# Redesigning a nanobody against an actinomycete ubiquitin-like domain-containing protein

The target is a ubiquitin-like domain-containing protein from Actinomycetes, and the binder is a nanobody; each chain is numbered sequentially from the first residue shown.

Target sequence: MPGKSDDNFFDLAVKSTSGVFTDRFNRNNKAKKVFDAAVSYFGLGSAGAVTYYLRREADGRTLDLNEQLDDLGLVDGDVLLLQTSQAQDG

Starting nanobody: EVQLVESGGGLVQPGGSLRLSCAASGRTFSTYDMGWFRQAPGQEREFVALIRARRGRTDYSDSAKGRFTISRDNAKNTVYLQMNSLKPEDTGVYFCAARDRGLVDYDYWGQGTQVTVSS

Here is the predicted structure of the unmutated complex.
């Protein structure tokens, strides 16, 4: 476990069509770390040309994976969505 | 809901400097990430700089890094772009934009301010 204070960590859930993945993340991690962990958990890393997005549960808006989790305004226990594009470009 | 108005553009010689301002109106300025984008005629709008709502963290395009500085003043609901060492390829219309923090897409855009770098 990291040697930093526990207030730098929170639990996040990621929902997909295959279920729910929950893990503990450092607030300074990029959203990409959550994305990659969820992709790995759901076994999606070898899925060919399918593109996945990480989205806010409340409105389905797509998160920028280069953002640090702390910059997204997430709180402990928040839920994100791992979804394929429905041709959503913006 | 949020209105953005840019100012400070103009004609400047290569190597010169300009400071752009973007005045925001409406609620919740302090919760938005703010960006500057630019567009030359016949080209796609391209990212220049970003300053985030939380902790004021910044990012720059490769062409802006080292020459441009984005900053924000939440008390004045204003974001700035200090542009130094300007080059002719910096010529274009500069747009201020706002997004809810962390989103890929920007929902609010200003009308733009013209920057022309020419000898």
């Amino acid at each position: 476990m990291p040697g930093k204070s526990d207030d730098n960590f929170f639990d996040l859930a990621v929902k997909s069509t295959s279920g729910v993945f929950t893990d503990r993340f450092n607030r300074n991690n990029k959203a990409k770390k959550v994305f990659d962990a969820a992709v790995s958990y759901f076994g999606l890393g070898s899925a060919g040309a399918v593109t996945y997005y990480l989205r806010r549960e409340a409105d389905g808006r797509t998160l920028d994976l280069n953002e640090q989790l702390d910059d997204l305004g997430l709180v402990d226990g928040d839920v994100l969505l791992l979804q394929t594009s429905q041709a959503q470009d913006g | 809901e949020v209105q953005l108005v840019e100012s400070g553009g103009g004609l400047v010689q290569p190597g010169g400097s300009l400071r752009l301002s973007c005045a925001a109106s409406g609620r919740t300025f302090s919760t938005y990430d703010m960006g500057w984008f630019r567009q030359a005629p016949g080209q796609e709008r391209e990212f220049v700089a970003l300053i985030r709502a939380r902790r004021g963290r910044t990012d720059y395009s490769d062409s802006a890094k080292g020459r441009f500085t984005i900053s924000r003043d939440n008390a004045k609901n204003t974001v700035y772009l200090q542009m130094n060492s300007l080059k002719p390829e910096d010529t274009g219309v500069y747009f201020c934009a706002a997004r809810d923090r962390g989103l890929v897409d920007y929902d609010y855009w200003g009308q733009g301010t013209q920057v022309t770098v020419s000898s």

The structures are computer models and the binding outcomes are scores computed from those modelled interfaces; nothing here has been measured.

## D107->L

The first step replaces an acidic residue in the binder's CDR3 with leucine, D107->L. It underperforms the starting design in silico, so D107 stays. In the starting model, D107 forms a salt bridge with the target's R61, on a strand. L107 still packs against R61 but has no charge to pair with it. Shifts among the neighbouring arginines and at D100 do not make up the difference. The likely reason is that R61 prefers an acidic partner to a greasy one.

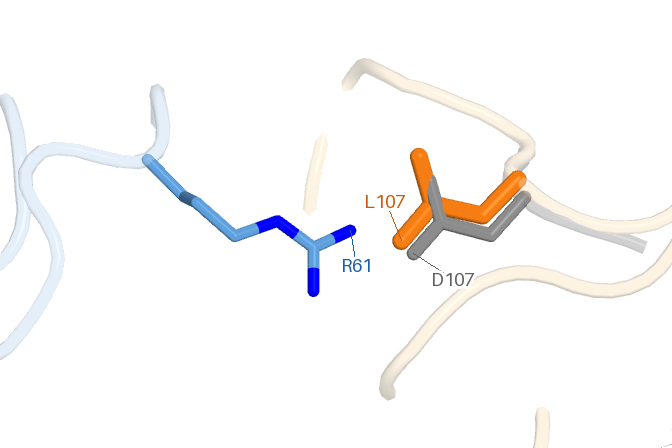
Close-up of D107->L with target residue R61, showing the old side chain in gray, the new one in orange and the target in blue. Each close-up shows one of several predicted models, with close polar atoms joined by dashes; the text follows the consensus of the predictions, so the two can differ.

## G102->Y

Still in CDR3, this step puts a large aromatic side chain where there was none: G102->Y. Predicted affinity decreases sharply, and the starting design remains the incumbent. G102 meets the target through its backbone, which hydrogen-bonds to the backbone of D64 in a target loop. The model finds no reliable placement for Y102, so its contacts cannot be read. A plausible explanation is that the tyrosine is simply too bulky for a spot where the two backbones come this close.

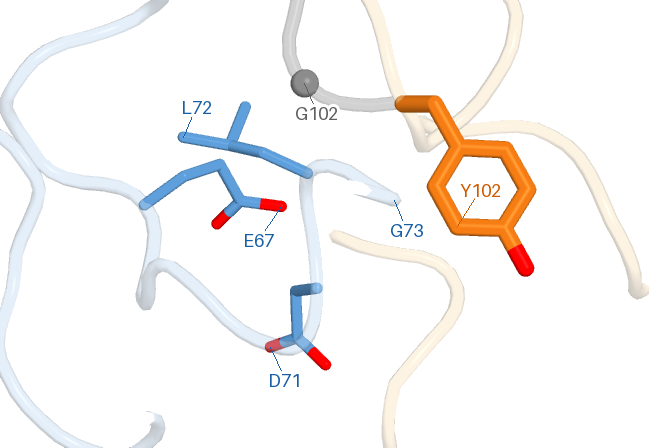
Close-up of G102->Y with target residues E67, D71, L72 and G73.

## R101->L

Here the neighbouring CDR3 arginine becomes leucine, R101->L. The substitution is predicted to strengthen binding, and it is carried forward. R101 makes only marginal contact with D71, L72 and G73, at the end of a target helix and the start of the loop that follows. L101 packs against L72 instead, and the binder's R54 now also packs on G73. The gain probably comes from matching a hydrophobic side chain to a hydrophobic neighbour.

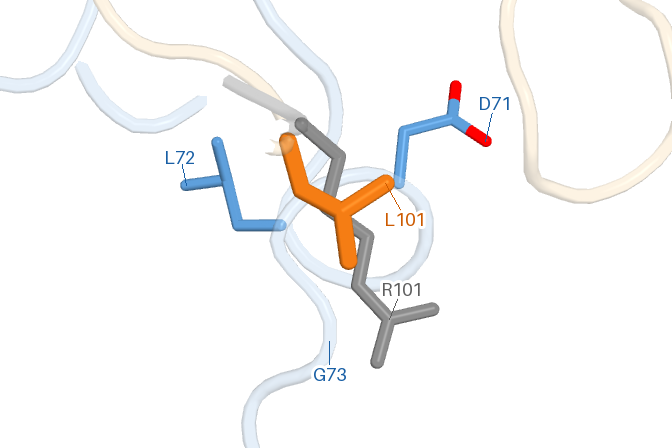
Close-up of R101->L with target residues D71, L72 and G73.

## R99->N

At the start of the same CDR3 stretch, R99->N swaps a long, positively charged side chain for a shorter, neutral one. The variant falls far behind the incumbent in silico, and R99 is kept. R99 forms salt bridges with two acidic residues in a target loop, D64 and E67. N99 has no dependable position in the model, but whatever its position, asparagine carries no charge and cannot replace those salt bridges. That loss is the likeliest cause of the drop.

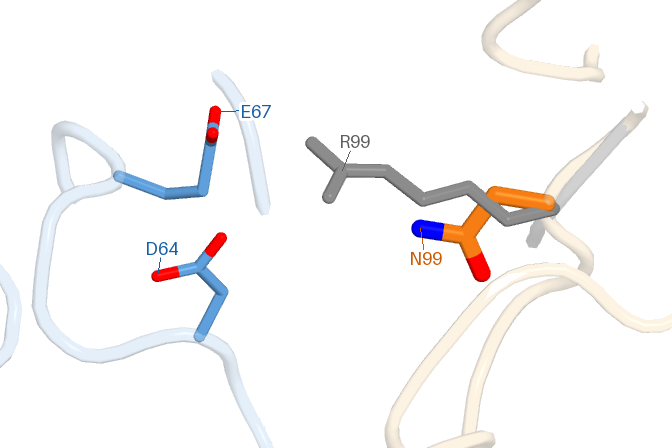
Close-up of R99->N, with the variant laid onto the earlier design's pose, and target residues D64 and E67.

## R55->S

This step moves to CDR2, where R55->S removes one of several arginines facing the target's acidic helix. The variant outperforms the incumbent in silico and replaces it. That may surprise, because R55 looks busy: it hydrogen-bonds to N28 and Q68, packs on D70, and forms salt bridges with D70 and D71. S55 gives all that up for hydrogen bonds to D71 alone, one from its backbone and one from its side chain. Perhaps R54 and R57 already bring enough positive charge to this patch, leaving room for a small polar residue.

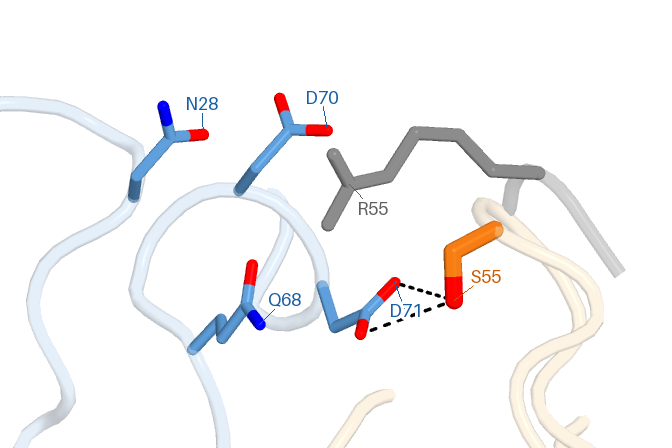
Close-up of R55->S with target residues N28, Q68, D70 and D71.

## D105->E

In CDR3, D105->E lengthens an acidic side chain without changing its charge. Predicted affinity is essentially unchanged, so the incumbent keeps D105. Both the aspartate and the glutamate touch R61 only lightly. With the same charge and the same slight contact, a flat result is no surprise.

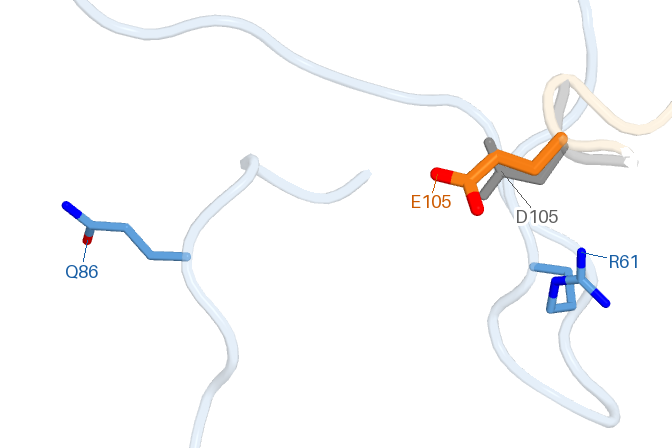
Close-up of D105->E with target residues R61 and Q86.

## L103->V

L103->V trims a hydrophobic CDR3 side chain. The result is level with the incumbent, and L103 stays for now. L103 packs on both R56 and R61, two arginines on target strands, whereas V103 packs on R61 only. Around it, D100 moves its salt bridge from R56 to R61 and comes close to D59, an unfavorable pairing of like charges, while the backbone of L101 gains a hydrogen bond to R56. These gains and losses may roughly cancel.

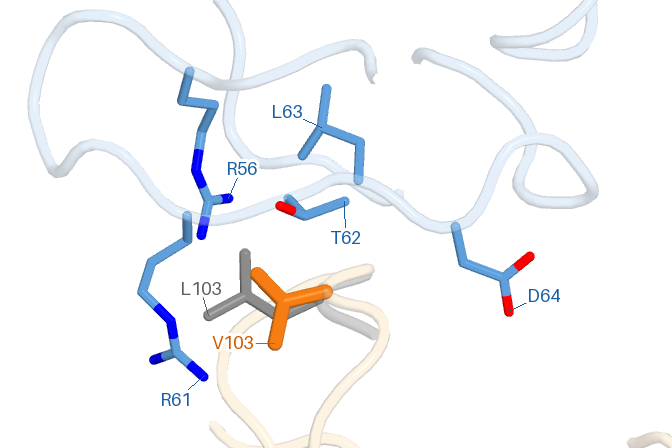
Close-up of L103->V with target residues R56, R61, T62, L63 and D64.

## L103->G with D105->E

Two CDR3 substitutions arrive together: L103->G, which removes the side chain altogether, and D105->E. The pair is predicted to weaken binding severely, and neither is kept. G103 no longer packs on R56 and R61, and only grazes T62 and D64. E105 has no lasting contact with the target, and D100 loses its salt bridge with R56, although it now packs on R61. Because D105->E alone changed almost nothing in this same incumbent, the missing side chain at 103 is the more likely culprit, though an effect of the combination cannot be excluded.

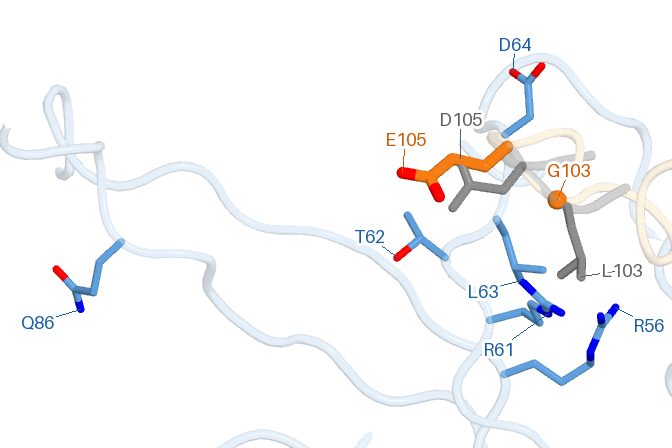
Close-up of L103->G and D105->E with target residues R56, R61, T62, L63, D64 and Q86.

## D100->S with D107->S

This step neutralizes two acidic CDR3 residues at once, D100->S and D107->S. Predicted affinity drops steeply, and both aspartates remain. In the incumbent, D100 forms a salt bridge with R56 and D107 forms one with R61. Neither serine is placed reliably in the model, but serine has no charge to offer either arginine. Losing both acidic partners probably explains the fall; this pair alone cannot say which loss matters more.

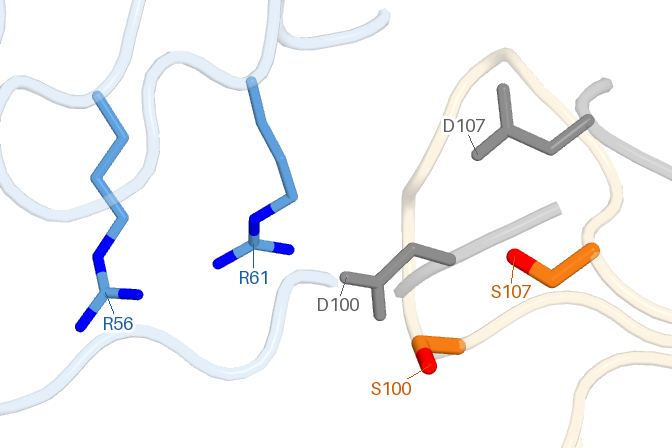
Close-up of D100->S and D107->S with target residues R56 and R61.

## R52->K with R57->L

Two CDR2 arginines change together: R52->K keeps its positive charge, while R57->L loses it. The double variant trails the incumbent by a wide margin in silico and is dropped. K52 retains the salt bridge with E67 and the packing there, but no longer packs on D71. L57 only brushes Q68, where R57 packed, and the salt bridge with D71 is gone. The lost charge at 57 could well be the larger problem, but the two substitutions were not separated.

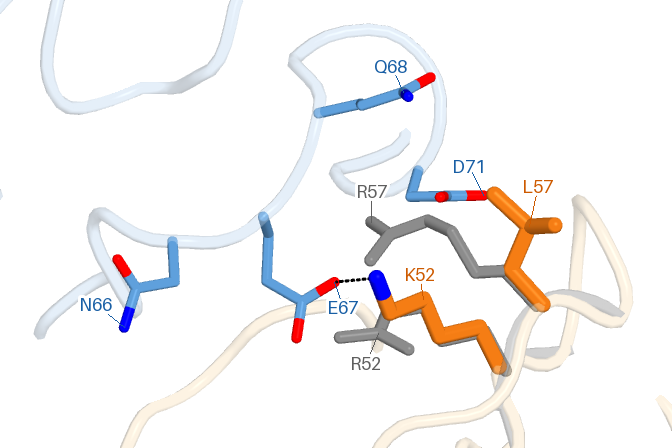
Close-up of R52->K and R57->L with target residues N66, E67, Q68 and D71.

## Y32->L

In CDR1, Y32->L exchanges an aromatic side chain for an aliphatic one. Modelled binding barely moves, and Y32 is retained. Neither residue holds a lasting contact with the target, so there is little here for the exchange to alter.

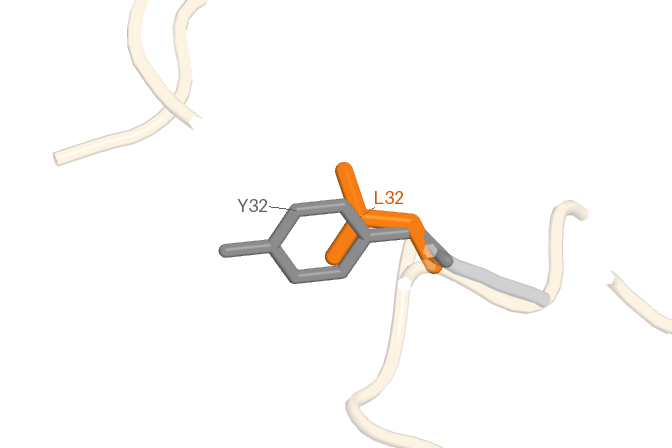
Close-up of Y32->L, with no target residue close enough to be drawn.

## S55->D with R57->Y

Back in CDR2, the serine introduced earlier becomes acidic, S55->D, and an arginine becomes aromatic, R57->Y. Together they weaken predicted binding greatly, so S55 and R57 both stay. S55 hydrogen-bonds to D71, while R57 packs on Q68 and forms a salt bridge with D71. The model places neither new side chain with confidence. On charge alone, the pair brings a negative group towards an acidic patch and takes a positive one away, which likely hurts; the share of each remains unknown.

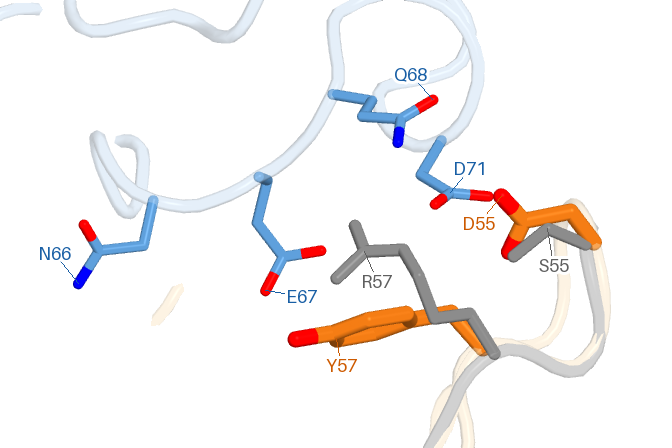
Close-up of S55->D and R57->Y, with the variant laid onto the earlier design's pose, and target residues N66, E67, Q68 and D71.

## D100->E

D100->E is another lengthening of an acidic CDR3 side chain. It performs about as well as the incumbent, which is left unchanged. E100 preserves the salt bridge with R56 but also sits near the like-charged D59. Elsewhere, R52 picks up a salt bridge with D71. Keeping the negative charge beside R56 probably accounts for most of this tolerance.

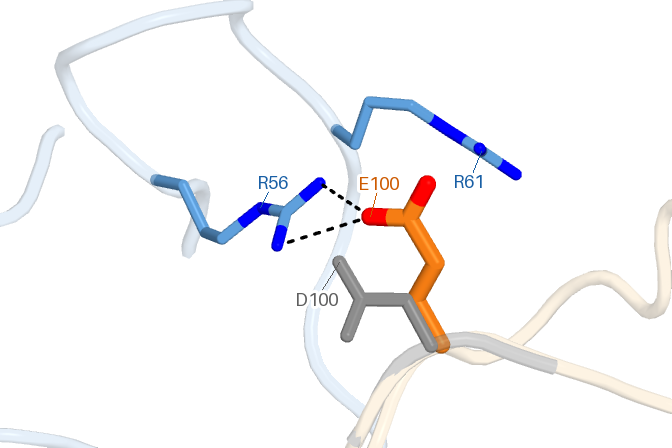
Close-up of D100->E with target residues R56 and R61.

## L103->W

At position 103 the side chain now grows instead of shrinking: L103->W. The variant underperforms badly in silico, and L103 remains. Leucine packs on R56 and R61; the model has no trustworthy position for the tryptophan. Its bulk is the likely obstacle, since the smaller valine was tolerated here.

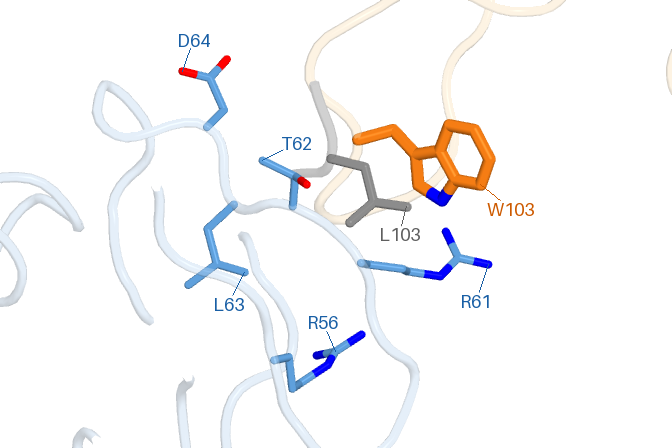
Close-up of L103->W with target residues R56, R61, T62, L63 and D64.

## L103->V with D105->E

Two substitutions already seen separately are now combined, L103->V and D105->E. The pair is predicted to strengthen binding, and both are carried forward in a new incumbent. V103 packs on R61, and E105 touches it lightly. D100 again trades R56 for R61 and nears D59, while the backbone of L101 hydrogen-bonds to R56. R54 no longer packs on G73. Each substitution alone left the prediction about where it was, and these contacts closely resemble those of L103->V by itself, so they do not explain why the pair does better.

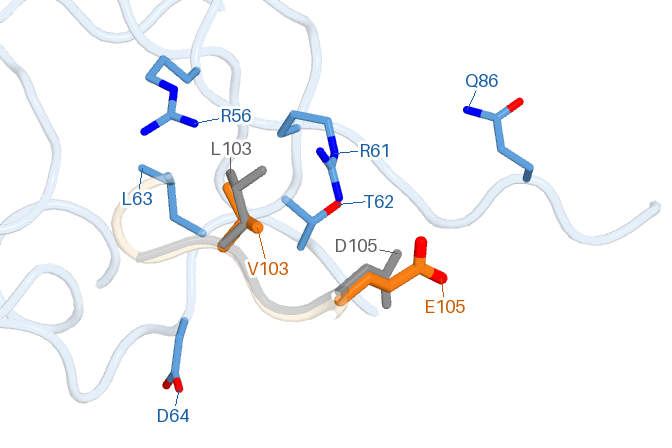
Close-up of L103->V and D105->E with target residues R56, R61, T62, L63, D64 and Q86.

## D107->N

D107->N tests a neutral side chain of nearly the same size as the aspartate. Predicted affinity falls a long way, and D107 is kept. The salt bridge with R61 disappears, and N107 holds no steady contact in its place. D100 also loses its salt bridge with R61, though it packs there and moves away from D59. Since size hardly changes, the missing negative charge is the natural suspect.

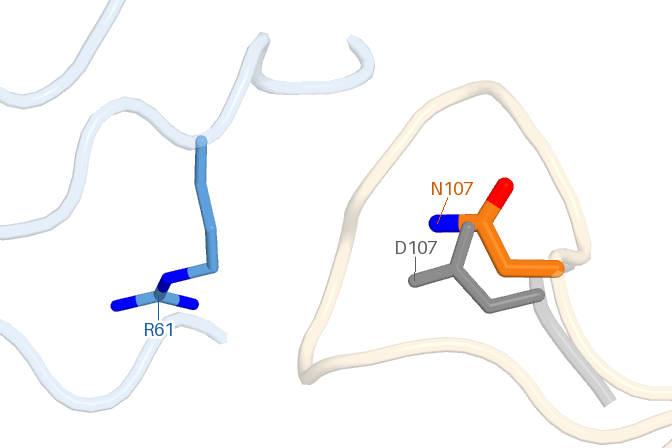
Close-up of D107->N with target residue R61.

## D100->Y

D100->Y replaces an acidic residue with a large aromatic one. There is no clear change in modelled affinity, and D100 stays. The aspartate's salt bridge with R61 is lost, but so is its uncomfortable closeness to D59, and Y100 packs on R56. Aromatic packing against an arginine may compensate for the lost charge pair.

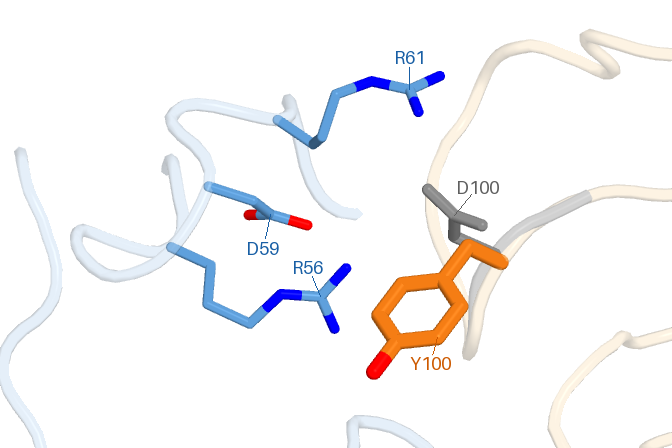
Close-up of D100->Y with target residues R56, D59 and R61.

## V103->F with D107->Y

Two aromatic residues enter CDR3 together, V103->F and D107->Y. The double variant is predicted to bind far more weakly than the incumbent, which stands. V103 had packed on R61 and D107 had formed a salt bridge with it; neither replacement has a dependable position. Extra bulk at 103 and lost charge at 107 both fit earlier results, but their contributions cannot be divided.

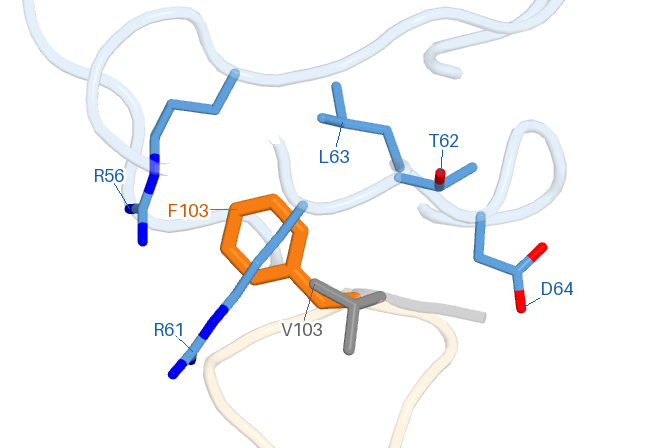
Close-up of V103->F with target residues R56, R61, T62, L63 and D64.

## V103->S with V104->S

Neighbouring valines both become serine, V103->S and V104->S. Predicted binding weakens markedly, and both valines are retained. V103 packs on R61; V104 packs on T62 and D64 and shares a backbone-to-backbone hydrogen bond with T62. The serines cannot be placed reliably. Serine is smaller and more polar, so lost hydrophobic packing is a reasonable inference, without showing which valine matters more.

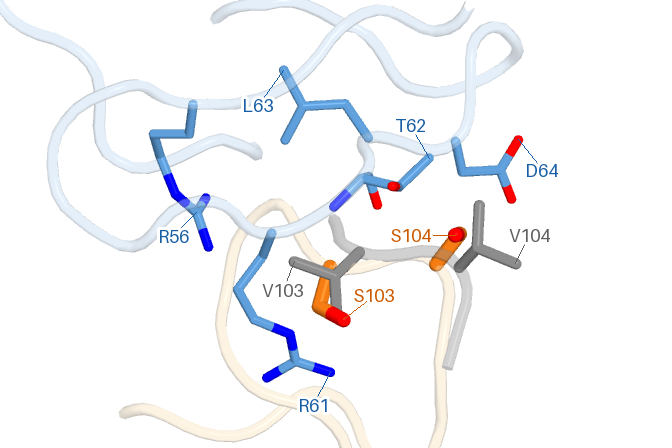
Close-up of V103->S and V104->S, with the variant laid onto the earlier design's pose, and target residues R56, R61, T62, L63 and D64.

## The overall best design

The best design carries R55->S, R101->L, L103->V and D105->E, and its predicted affinity is far higher than that of the starting nanobody.

Final nanobody: EVQLVESGGGLVQPGGSLRLSCAASGRTFSTYDMGWFRQAPGQEREFVALIRARSGRTDYSDSAKGRFTISRDNAKNTVYLQMNSLKPEDTGVYFCAARDLGVVEYDYWGQGTQVTVSS

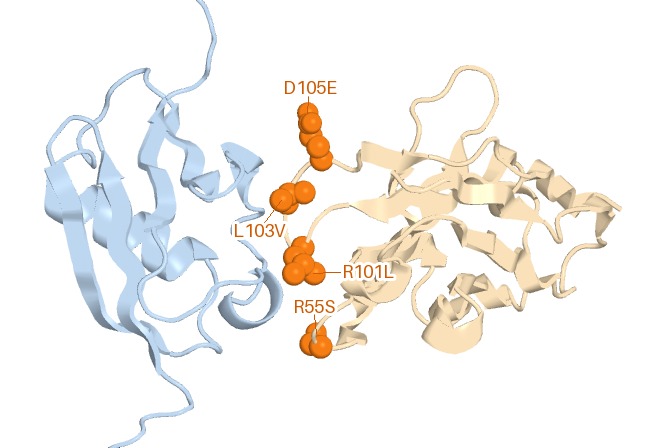
The whole final complex, with the target in pale blue, the binder in pale orange and the side chains that differ from the start as orange spheres.

## What this target wants from a binder

The predictions favor a binder that matches the target's charges region by region. Facing the acidic stretch of D64, E67, D70 and D71, they favor positive charge. R99 is the clearest case, as its neutral replacement fares far worse. R57 appears valuable too, but both of its replacements came with a second substitution. R52 was changed only alongside R57, so its own weight is unknown. More arginine is not always better: at 55, a small serine that hydrogen-bonds to D71 beats arginine. An aspartate there is a poor bet, though it was tried only together with the loss of R57.

Around R61, the need reverses. Position 107 favors an acidic side chain: leucine costs something, asparagine much more, and the serine and tyrosine variants, each paired with another change, also do badly. Position 100 is more forgiving, with aspartate, glutamate and tyrosine performing about equally; serine was tried only alongside a change at 107.

Between these charged regions, the predictions favor modest hydrophobic side chains. Leucine at 101 suits L72. At 103, leucine and valine are interchangeable on their own, and valine does better when paired with glutamate at 105, for reasons the contacts leave open. Tryptophan at 103 is best avoided, and glycine, phenylalanine and serine look unpromising, although each of those came with a partner. Valine at 104 is worth keeping, with the same caution. G102 should stay small, as tyrosine there is strongly disfavored where the backbone meets D64. Position 32, which has no lasting contact, offers little leverage either way.